# Minibinder design against bacterial ribonuclease HII

Target, bacterial ribonuclease HII: MRESRRNMARRSSDSPAPSRPPARPAAAGPVARAKTPAKPGPDFALETALLGTGLHFVVGIDEAGRGPLAGPVVASAVLLDPAAIPDGLDDSKALSAADRERLFAEILRTATVSIASASAGEIDRINIRQATLAAMRRALAGLPDRPCHALIDGRDVPSLLGCAATAVIGGDARSLSVAAASIVAKVTRDRMMKRLCQAFPVYGFGQHMGYGTPFHLEALARHGPCRHHRTSFSPVRQHPLPFAS

Starting binder: MKDELEKIIELIFSEPLDSKFQVISSGRKLKFKYIDKGKSLEIELDKDNKAKNYSKKDIIKFLKK

In silico complex, binder last:
């Protein structure tokens, strides 16, 4: 449960309150009784509001790969063209792998995209929070023009991001720009992990993307870590795997 | 079917990248930067999504430097 409040922003949330919150008294909020048959997909309302205040380069930013035991963390920043937004953008975790790949290609064709990463070695040198921030700062710095504002999934804006920003709880499900950034980061990282799987097939990186599944933890116990494992992470550093044995 | 833009980006991420690496896509231009090495390559695609003046071999050579 580690949510750093900077960019990780719990996408999932949260949690609260049973829907029986008595606080909707007025059911009168007929809104409280509205069917939410499907979550509403992300839209461009946040971007439109910011553009309406005189800002002109509003980007979505997200990262992928904070939790895995191996491989890089990847960040992306996406400036959508309002006249050419790909259809079907959604939270990357809600999409099939095939849909993510299709949307990745469409985003690259229609938007301005910057992708950057931080390796497992860098993560070990400066920790996952700082490596994620570094990847996000690299992604922002790569954009052709400095963005006026960034929308970031989560509860808090990371300190030292270097760009004015708004944290958006559930942002990849609410902002088309954050949804696009989440897809780009996820697809990019998944491709990198599939390549690592070809080089180090015993760990199963192509299936679990470096996350600490039972299979991955068993492989760590049998074979030890490879050079792309995050040796500063407890399951890798302190014990081969406390539950794998 | 993947277009040339997608194929070039897939090729880049199929090579081992330990450096601080960045990909920027804007319109029909791709720019690739090795942030820690100060090197970059820019590729423009034509209307048929084919790379102008670059072959797959040229891109692989750049990535392996």
């Amino acid at each position: 449960m580690r949510e750093s409040r900077r960019n990780m922003a719990r996408r999932s949330s949260d949690s609260p309150a049973p829907s029986r919150p008595p606080a909707r008294p007025a059911a009168a909020g007929p809104v409280a009784r509205a069917k939410t048959p499907a979550k509403p997909g992300p839209d461009f309302a946040l971007e439109t509001a910011l553009l309406g205040t005189g800002l002109h380069f509003v980007v979505g930013i997200d990262e992928a790969g904070r939790g895995p035991l191996a491989g890089p963390v990847v960040a992306s920043a996406v400036l959508l063209d309002p006249a050419a937004i790909p259809d079907g953008l959604d939270d990357s975790k809600a999409l099939s792998a095939a849909d993510r790949e299709r949307l990745f290609a469409e985003i690259l064709r229609t938007a301005t995209v910057s992708i950057a990463s931080a390796s497992a070695g860098e993560i070990d040198r400066i920790n996952i929070r700082q490596a994620t921030l570094a990847a996000m700062r690299r992604a922002l710095a790569g954009l052709p023009d400095r963005p006026c504002h960034a929308l970031i999934d989560g509860r808090d804006v990371p300190s030292l991001l270097g760009c004015a920003a708004t944290a958006v709880i559930g942002g990849d499900a609410r902002s088309l720009s954050v949804a696009a950034a989440s897809i780009v980061a996820k697809v990019t990282r998944d491709r990198m992990m599939k390549r690592l799987c070809q080089a180090f097939p015993v760990y199963g990186f192509g299936q679990h993307m470096g996350y600490g599944t039972p299979f991955h933890l068993e492989a760590l116990a049998r074979h030890g870590p490879c050079r792309h494992h995050r040796t500063s992470f407890s399951p890798v550093r302190q014990h081969p795997l406390p539950f794998a044995s | 079917m993947k277009d040339e833009l997608e194929k070039i980006i897939e090729l880049i991420f199929s090579e081992p990248l330990d450096s601080k690496f960045q990909v920027i896509s804007s319109g029909r231009k791709l720019k690739f930067k090795y942030i820690d090495k100060g090197k970059s390559l820019e590729i423009e695609l034509d209307k048929d999504n084919k790379a102008k003046n670059y072959s797959k071999k040229d891109i692989i050579k750049f990535l392996k430097k």

Every binding outcome here is computed from a predicted structure, and neither is measured.

## The strand pairing and adjoining helix

Design 1 combines S14T, I24L and S25V, which produce tighter predicted binding than the starting binder. On the binder's first strand, V25 keeps the backbone hydrogen bond with target V113 and trades serine's hydrogen bond to the target L108 backbone for nonpolar contact with that residue. Binder L24 rests on target P144 instead of G142, while loop residue T14 loses the backbone hydrogen bond to target R195. Better hydrophobic packing may explain the gain, though no mutation is tested alone. All three carry forward into the reference, meaning the best design so far.

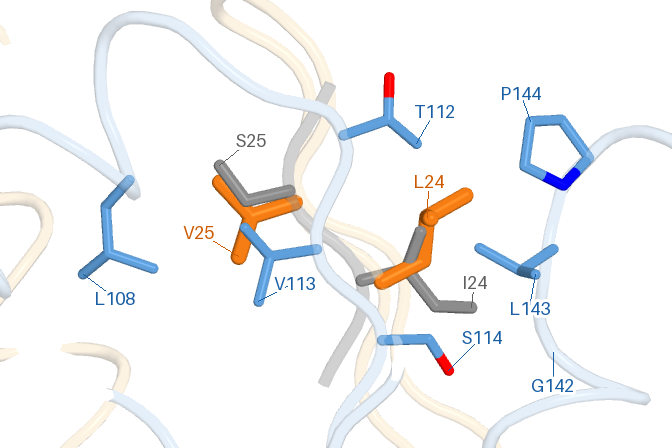
S25V and I24L near target L108, V113, G142 and P144, with old side chains gray, new ones orange and target residues blue. The close-ups each come from a single predicted structure, whose polar contacts are dashed; the discussion ignores those that don't recur across predictions.

In design 2, F13H, Q22Y and L24F are expected to lower affinity sharply. In the reference, binder F13 lies against target I115, T188 and M192, Q22 hydrogen-bonds to target S114, and L24 meets target P144. The variant cannot be placed reliably on the target, so its contacts offer no explanation.

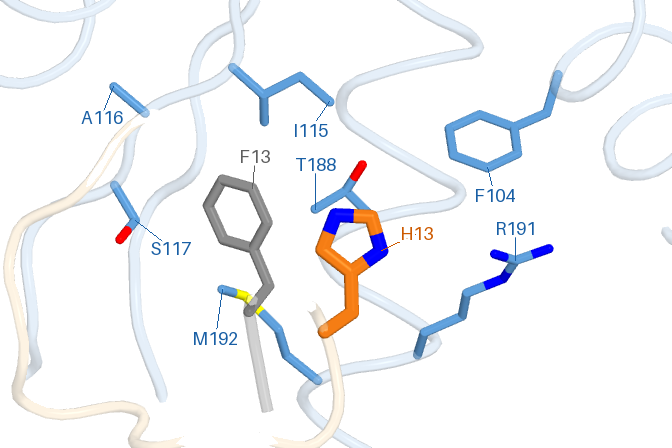
F13H among target I115, T188 and M192.

With E6D, E10G and F21Q, design 3's modelled interaction loses strength against the reference. Binder D6 forms a salt bridge with target R191 but sits near the like-charged target E101. Binder positions 10 and 21 only graze the target before and after, while Q22 loses its bond to target S114. Glycine may also destabilize the binder's first helix.

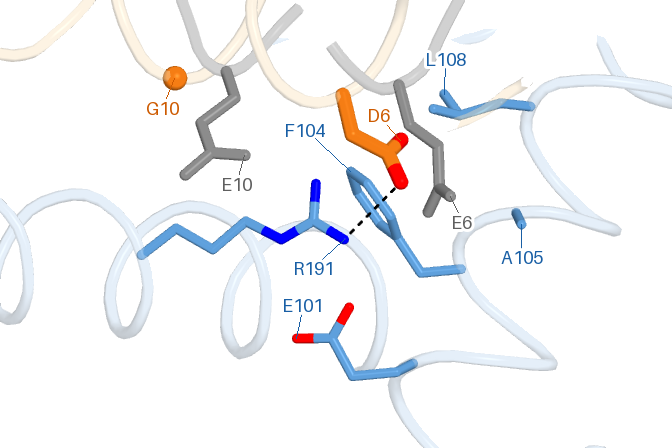
E6D and E10G beside target E101, A105 and R191.

## The loop between helix and strand

Design 4, L17M, is predicted to be a stronger binder than the reference. Leucine in this loop contacts target M192, and methionine keeps that contact while also reaching target H228, plausibly because it is longer and more flexible. This design becomes the reference.

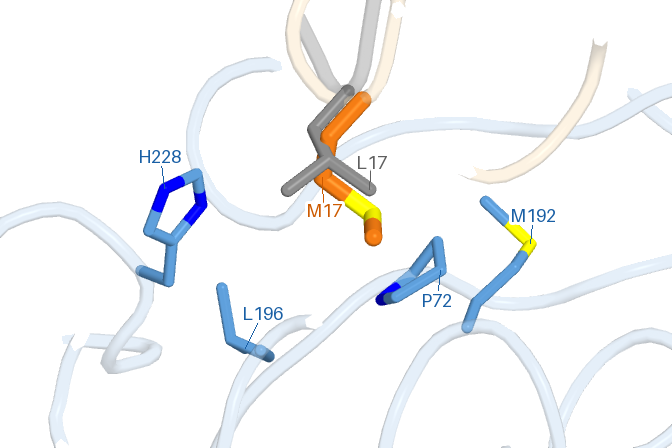
L17M near target M192 and H228.

Design 5's D18S change hurts predicted binding. Binder D18 forms a salt bridge with target R227, whereas serine merely brushes target S119, and binder K20 stops packing against target R138. The likely cost is giving up a charge pair with nothing to replace it.

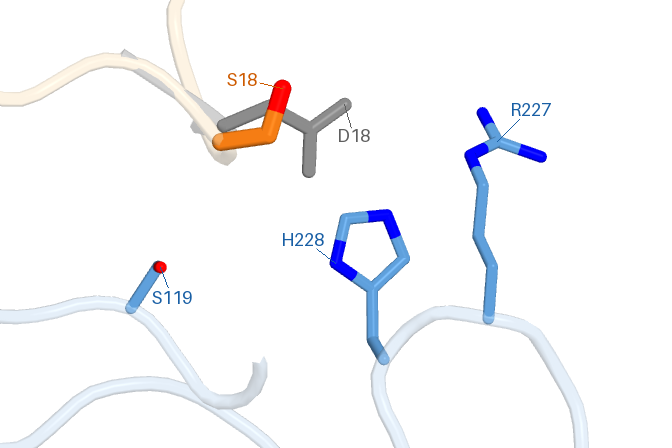
D18S with target S119, R227 and H228.

## Around target L108 and R109

In design 6, L5Y, F13Y and S26Q produce predicted binding about equivalent to the reference's. Binder Y5 makes less contact with target L108 than leucine does, and Y13 keeps target T188 but loses I115 and M192. Binder Q26 gains packing against target T112, which may offset those losses. None of the mutations is kept.

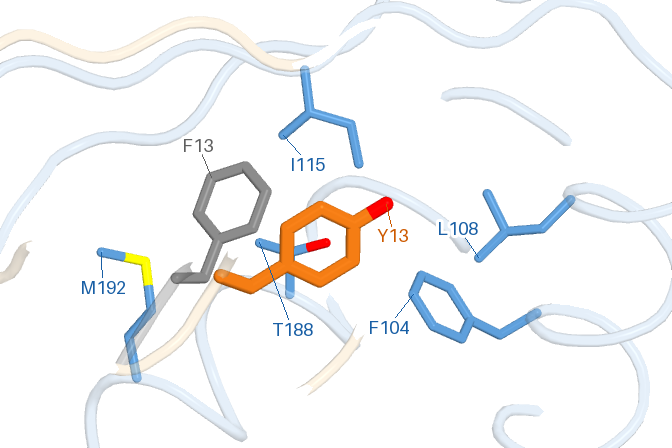
F13Y among target F104, I115, T188 and M192.

V25Y, design 7, is expected to lower affinity greatly. Tyrosine preserves valine's contact with target L108 and backbone bond with target V113, but salt bridges disappear elsewhere, from binder E6 to target R191 and from binder E15 to target R195. The bulky ring may shift how the whole binder sits.

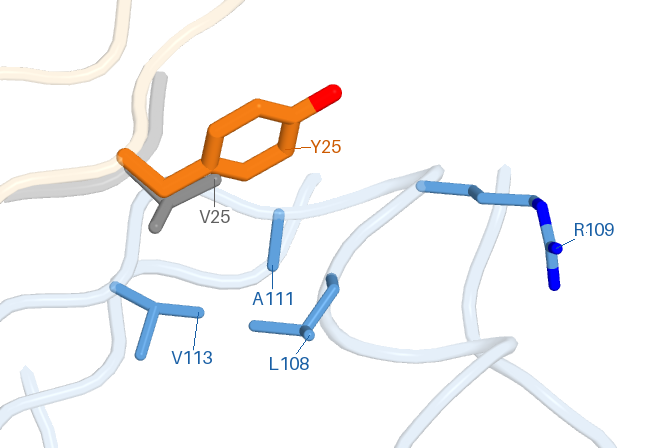
V25Y beside target L108, R109 and V113.

Design 8, D3S, roughly keeps the modelled binding strength of the reference. Serine gives up aspartate's salt bridge with target R109 and finds no stable partner. This charge pair near the binder's N-terminus seems to contribute little. The reference is unchanged.

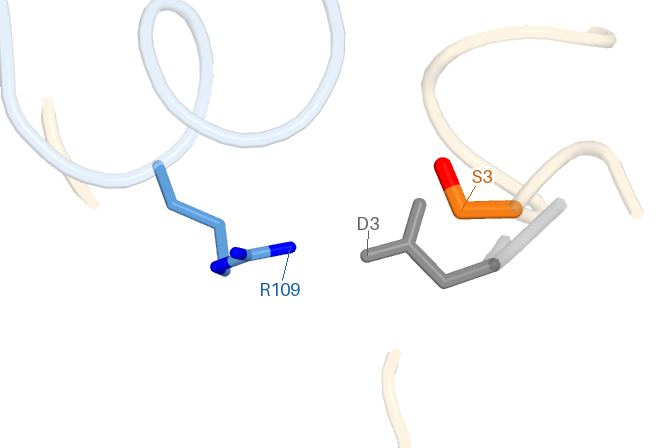
D3S next to target R109.

Design 9, V25M, is predicted to be a weaker binder than the reference. Methionine retains the contacts with target L108 and V113, but binder Q22 leaves target S114, A116 and G142 for the backbone of target R138. Together with V25Y, this suggests that side chains larger than valine disturb the fit.

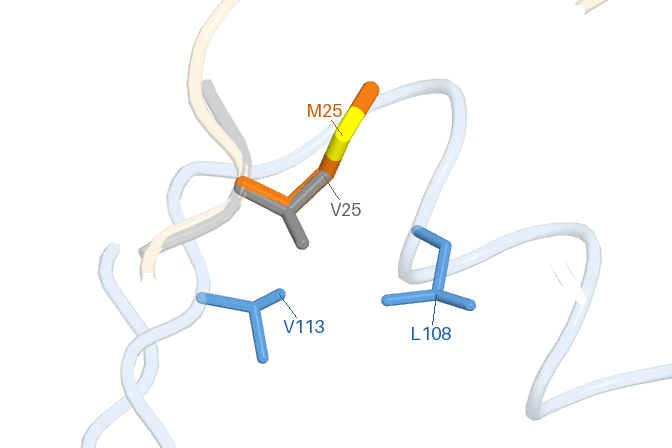
V25M with target L108 and V113.

## The surfaces at target M192 and S114

Design 10 combines L5A, M17Y and D18I, which greatly help predicted binding. Binder I18 exchanges the salt bridge with target R227 for hydrophobic packing against target M192 and L196. Binder E15 leaves its salt bridge with target R195 to pair with R227 and hydrogen-bond to target H228. Neither A5 nor Y17 holds a steady contact, whereas their predecessors touch target L108 and target M192 and H228, respectively. The rearranged loop plausibly drives the gain, though the mutations are not separated here. This design becomes the reference.

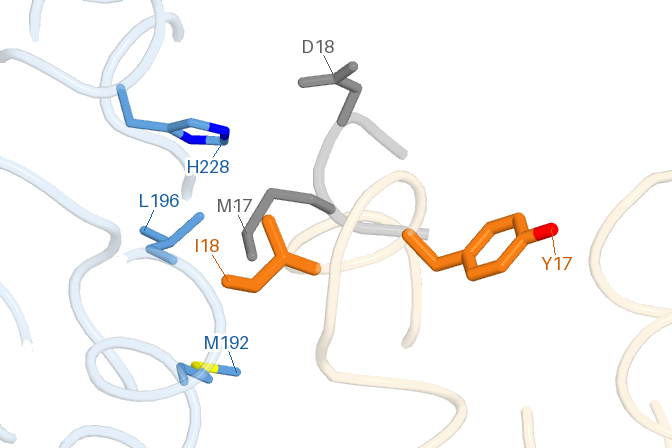
D18I and M17Y near target M192, L196 and H228, with the old binder overlaid on the new pose.

In design 11, Q22I produces much looser predicted binding than the reference. Glutamine hydrogen-bonds to target S114 and lies against target A116 and G142. Isoleucine, whose side chain cannot hydrogen-bond, leans on target R138 instead, and binder I18 loses target L196. Glutamine's reach and polar tip probably help position the strand.

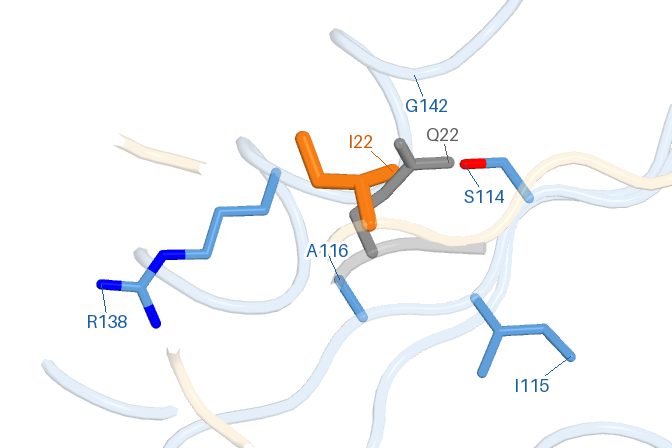
Q22I among target S114, A116, R138 and G142.

Design 12's D3P, A5I and F13L are expected to reduce affinity substantially. Binder P3 loses the salt bridge with target R109, I5 only skims target L108, and L13 keeps target T188 and M192 but misses I115. Salt bridges from binder E10 to target R191 and binder E15 to target R227 also go. Since D3S is tolerated earlier, losing the aromatic ring is a likelier cause than losing the aspartate, although proline or I5 could contribute.

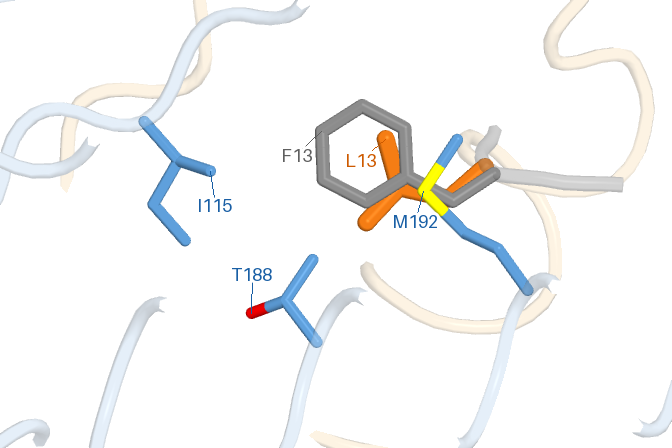
F13L with target I115, T188 and M192.

With Y17M, Q22I and A51S, design 13's computed interaction loses much of its strength. Binder M17 gains contact with target H228, but I22 lacks the bond to target S114, and I18 comes away from target M192 and L196. Binder position 51 has no steady contact either way. Q22I, damaging alone, could account for the result.

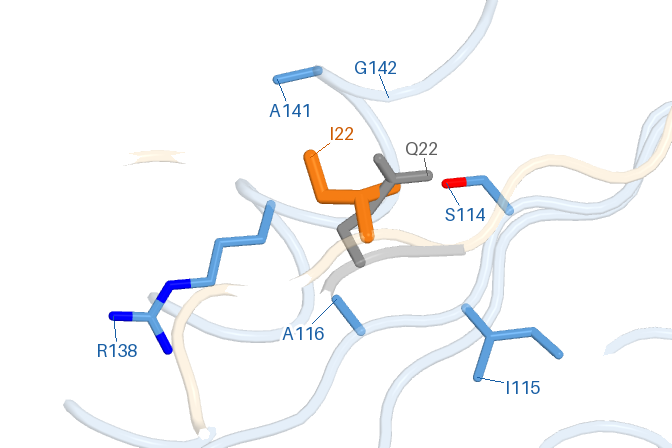
Q22I near target S114, R138, A141 and G142.

Design 14, carrying K2I, Y17M and Q22I, is predicted to be a far weaker binder than the reference. K2I removes a positive charge near target R191, and binder M17 makes only glancing contacts. Binder I22 again lacks the bond to target S114, while E15 loses its bonds to target R227 and H228. Any relief of repulsion appears too small to compensate.

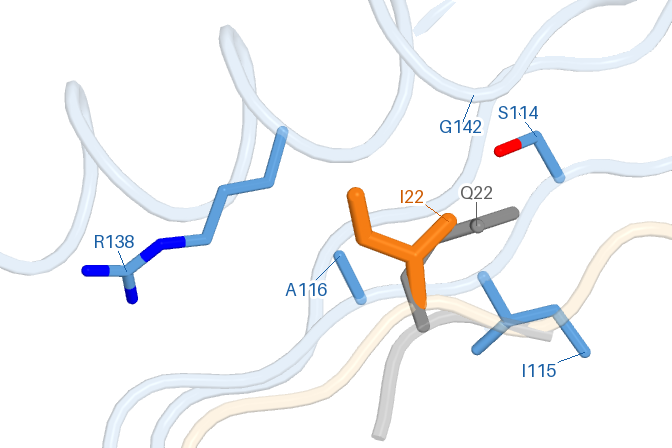
Q22I beside target S114, A116, R138 and G142.

## Around target R191 and R227

In design 15, K2I, F13L and P16F severely hurt predicted binding. In the reference, binder K2 sits near target R191, F13 rests on target I115, T188 and M192, and P16 has no stable partner. No dependable bound structure emerges for the variant, so the cause is uncertain. Losing the ring at position 13 or proline's restraint on the loop could each matter.

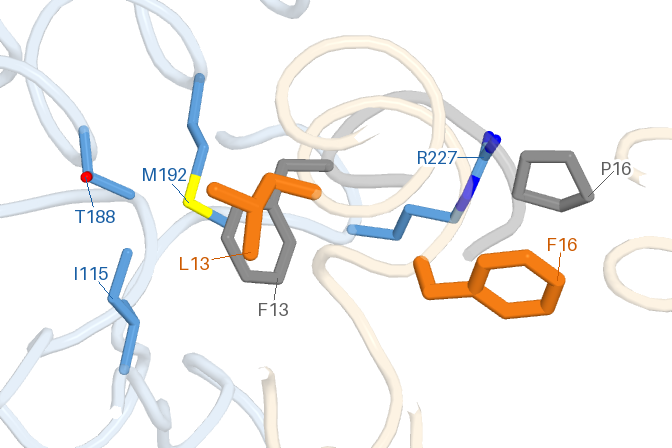
F13L and P16F with target I115, T188, M192 and R227.

Design 16, I18E, produces far looser modelled binding than the reference. Glutamate abandons target M192 and L196 and scarcely reaches target S119 and R227. Binder E15 also loses its bonds to target R227 and H228. This single mutation supports the value of isoleucine: although aspartate outperforms serine earlier, this version of the loop appears to prefer hydrophobic packing to a negative charge.

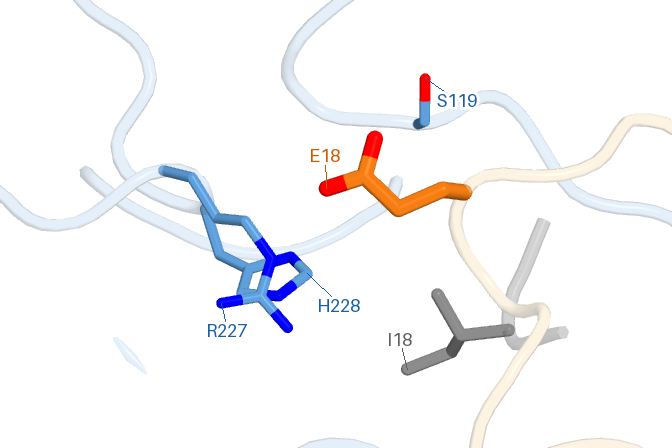
I18E near target S119, R227 and H228, with the old binder overlaid on the new pose.

In design 17, E6Q, F13Q and G27S are expected to lower affinity steeply. Neutral Q6 loses glutamate's salt bridge with target R191 and its packing against target F104 and A105. Polar Q13 makes only faint contact with target T188 and R191, and S27 loses glycine's marginal contact with target A111. The first two mutations are the likelier causes, but their effects cannot be separated.

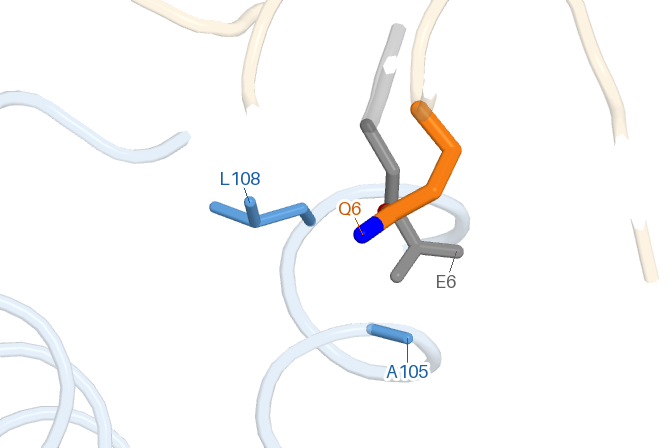
E6Q near target A105 and L108, with the old binder overlaid on the new pose.

## The whole interface

The best design overall is design 10, which carries L5A, S14T, L17Y, D18I, I24L and S25V relative to the start and is predicted to bind far more tightly.

Final binder: MKDEAEKIIELIFTEPYISKFQVLVSGRKLKFKYIDKGKSLEIELDKDNKAKNYSKKDIIKFLKK

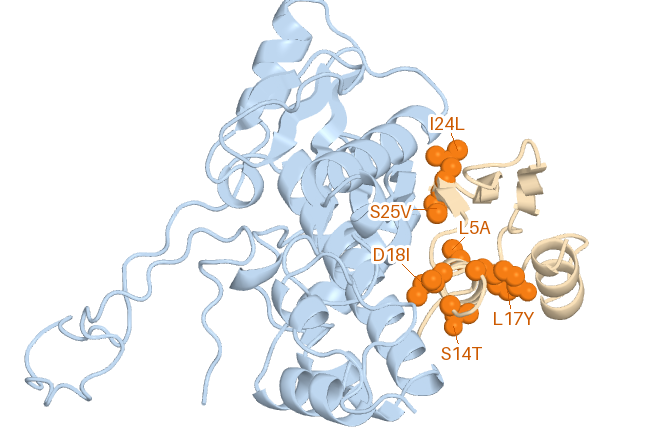
The final complex, with the target pale blue, the binder pale orange and side chains that differ from the start as orange spheres.

The predictions favor a binder strand whose V23 and V25 pair through the backbone with target I115 and V113. Position 25 suits a compact hydrophobic side chain against target L108, position 24 accommodates leucine against target P144, and position 22 favors glutamine bonded to target S114.

In the binder's loop, they favor an aromatic ring at position 13 against target I115, T188 and M192, although that position is never mutated alone, and isoleucine at 18 against target M192 and L196. Acidic binder residues complement the surrounding arginines: E6 and E10 pair with target R191, E10 also with target R195, and E15 with target R227. Binder positions 3 and 5 appear less important.

The predictions argue against side chains larger than valine at binder position 25, isoleucine at 22, glutamate or serine at 18 and, less certainly, leucine or polar replacements such as glutamine and histidine at 13.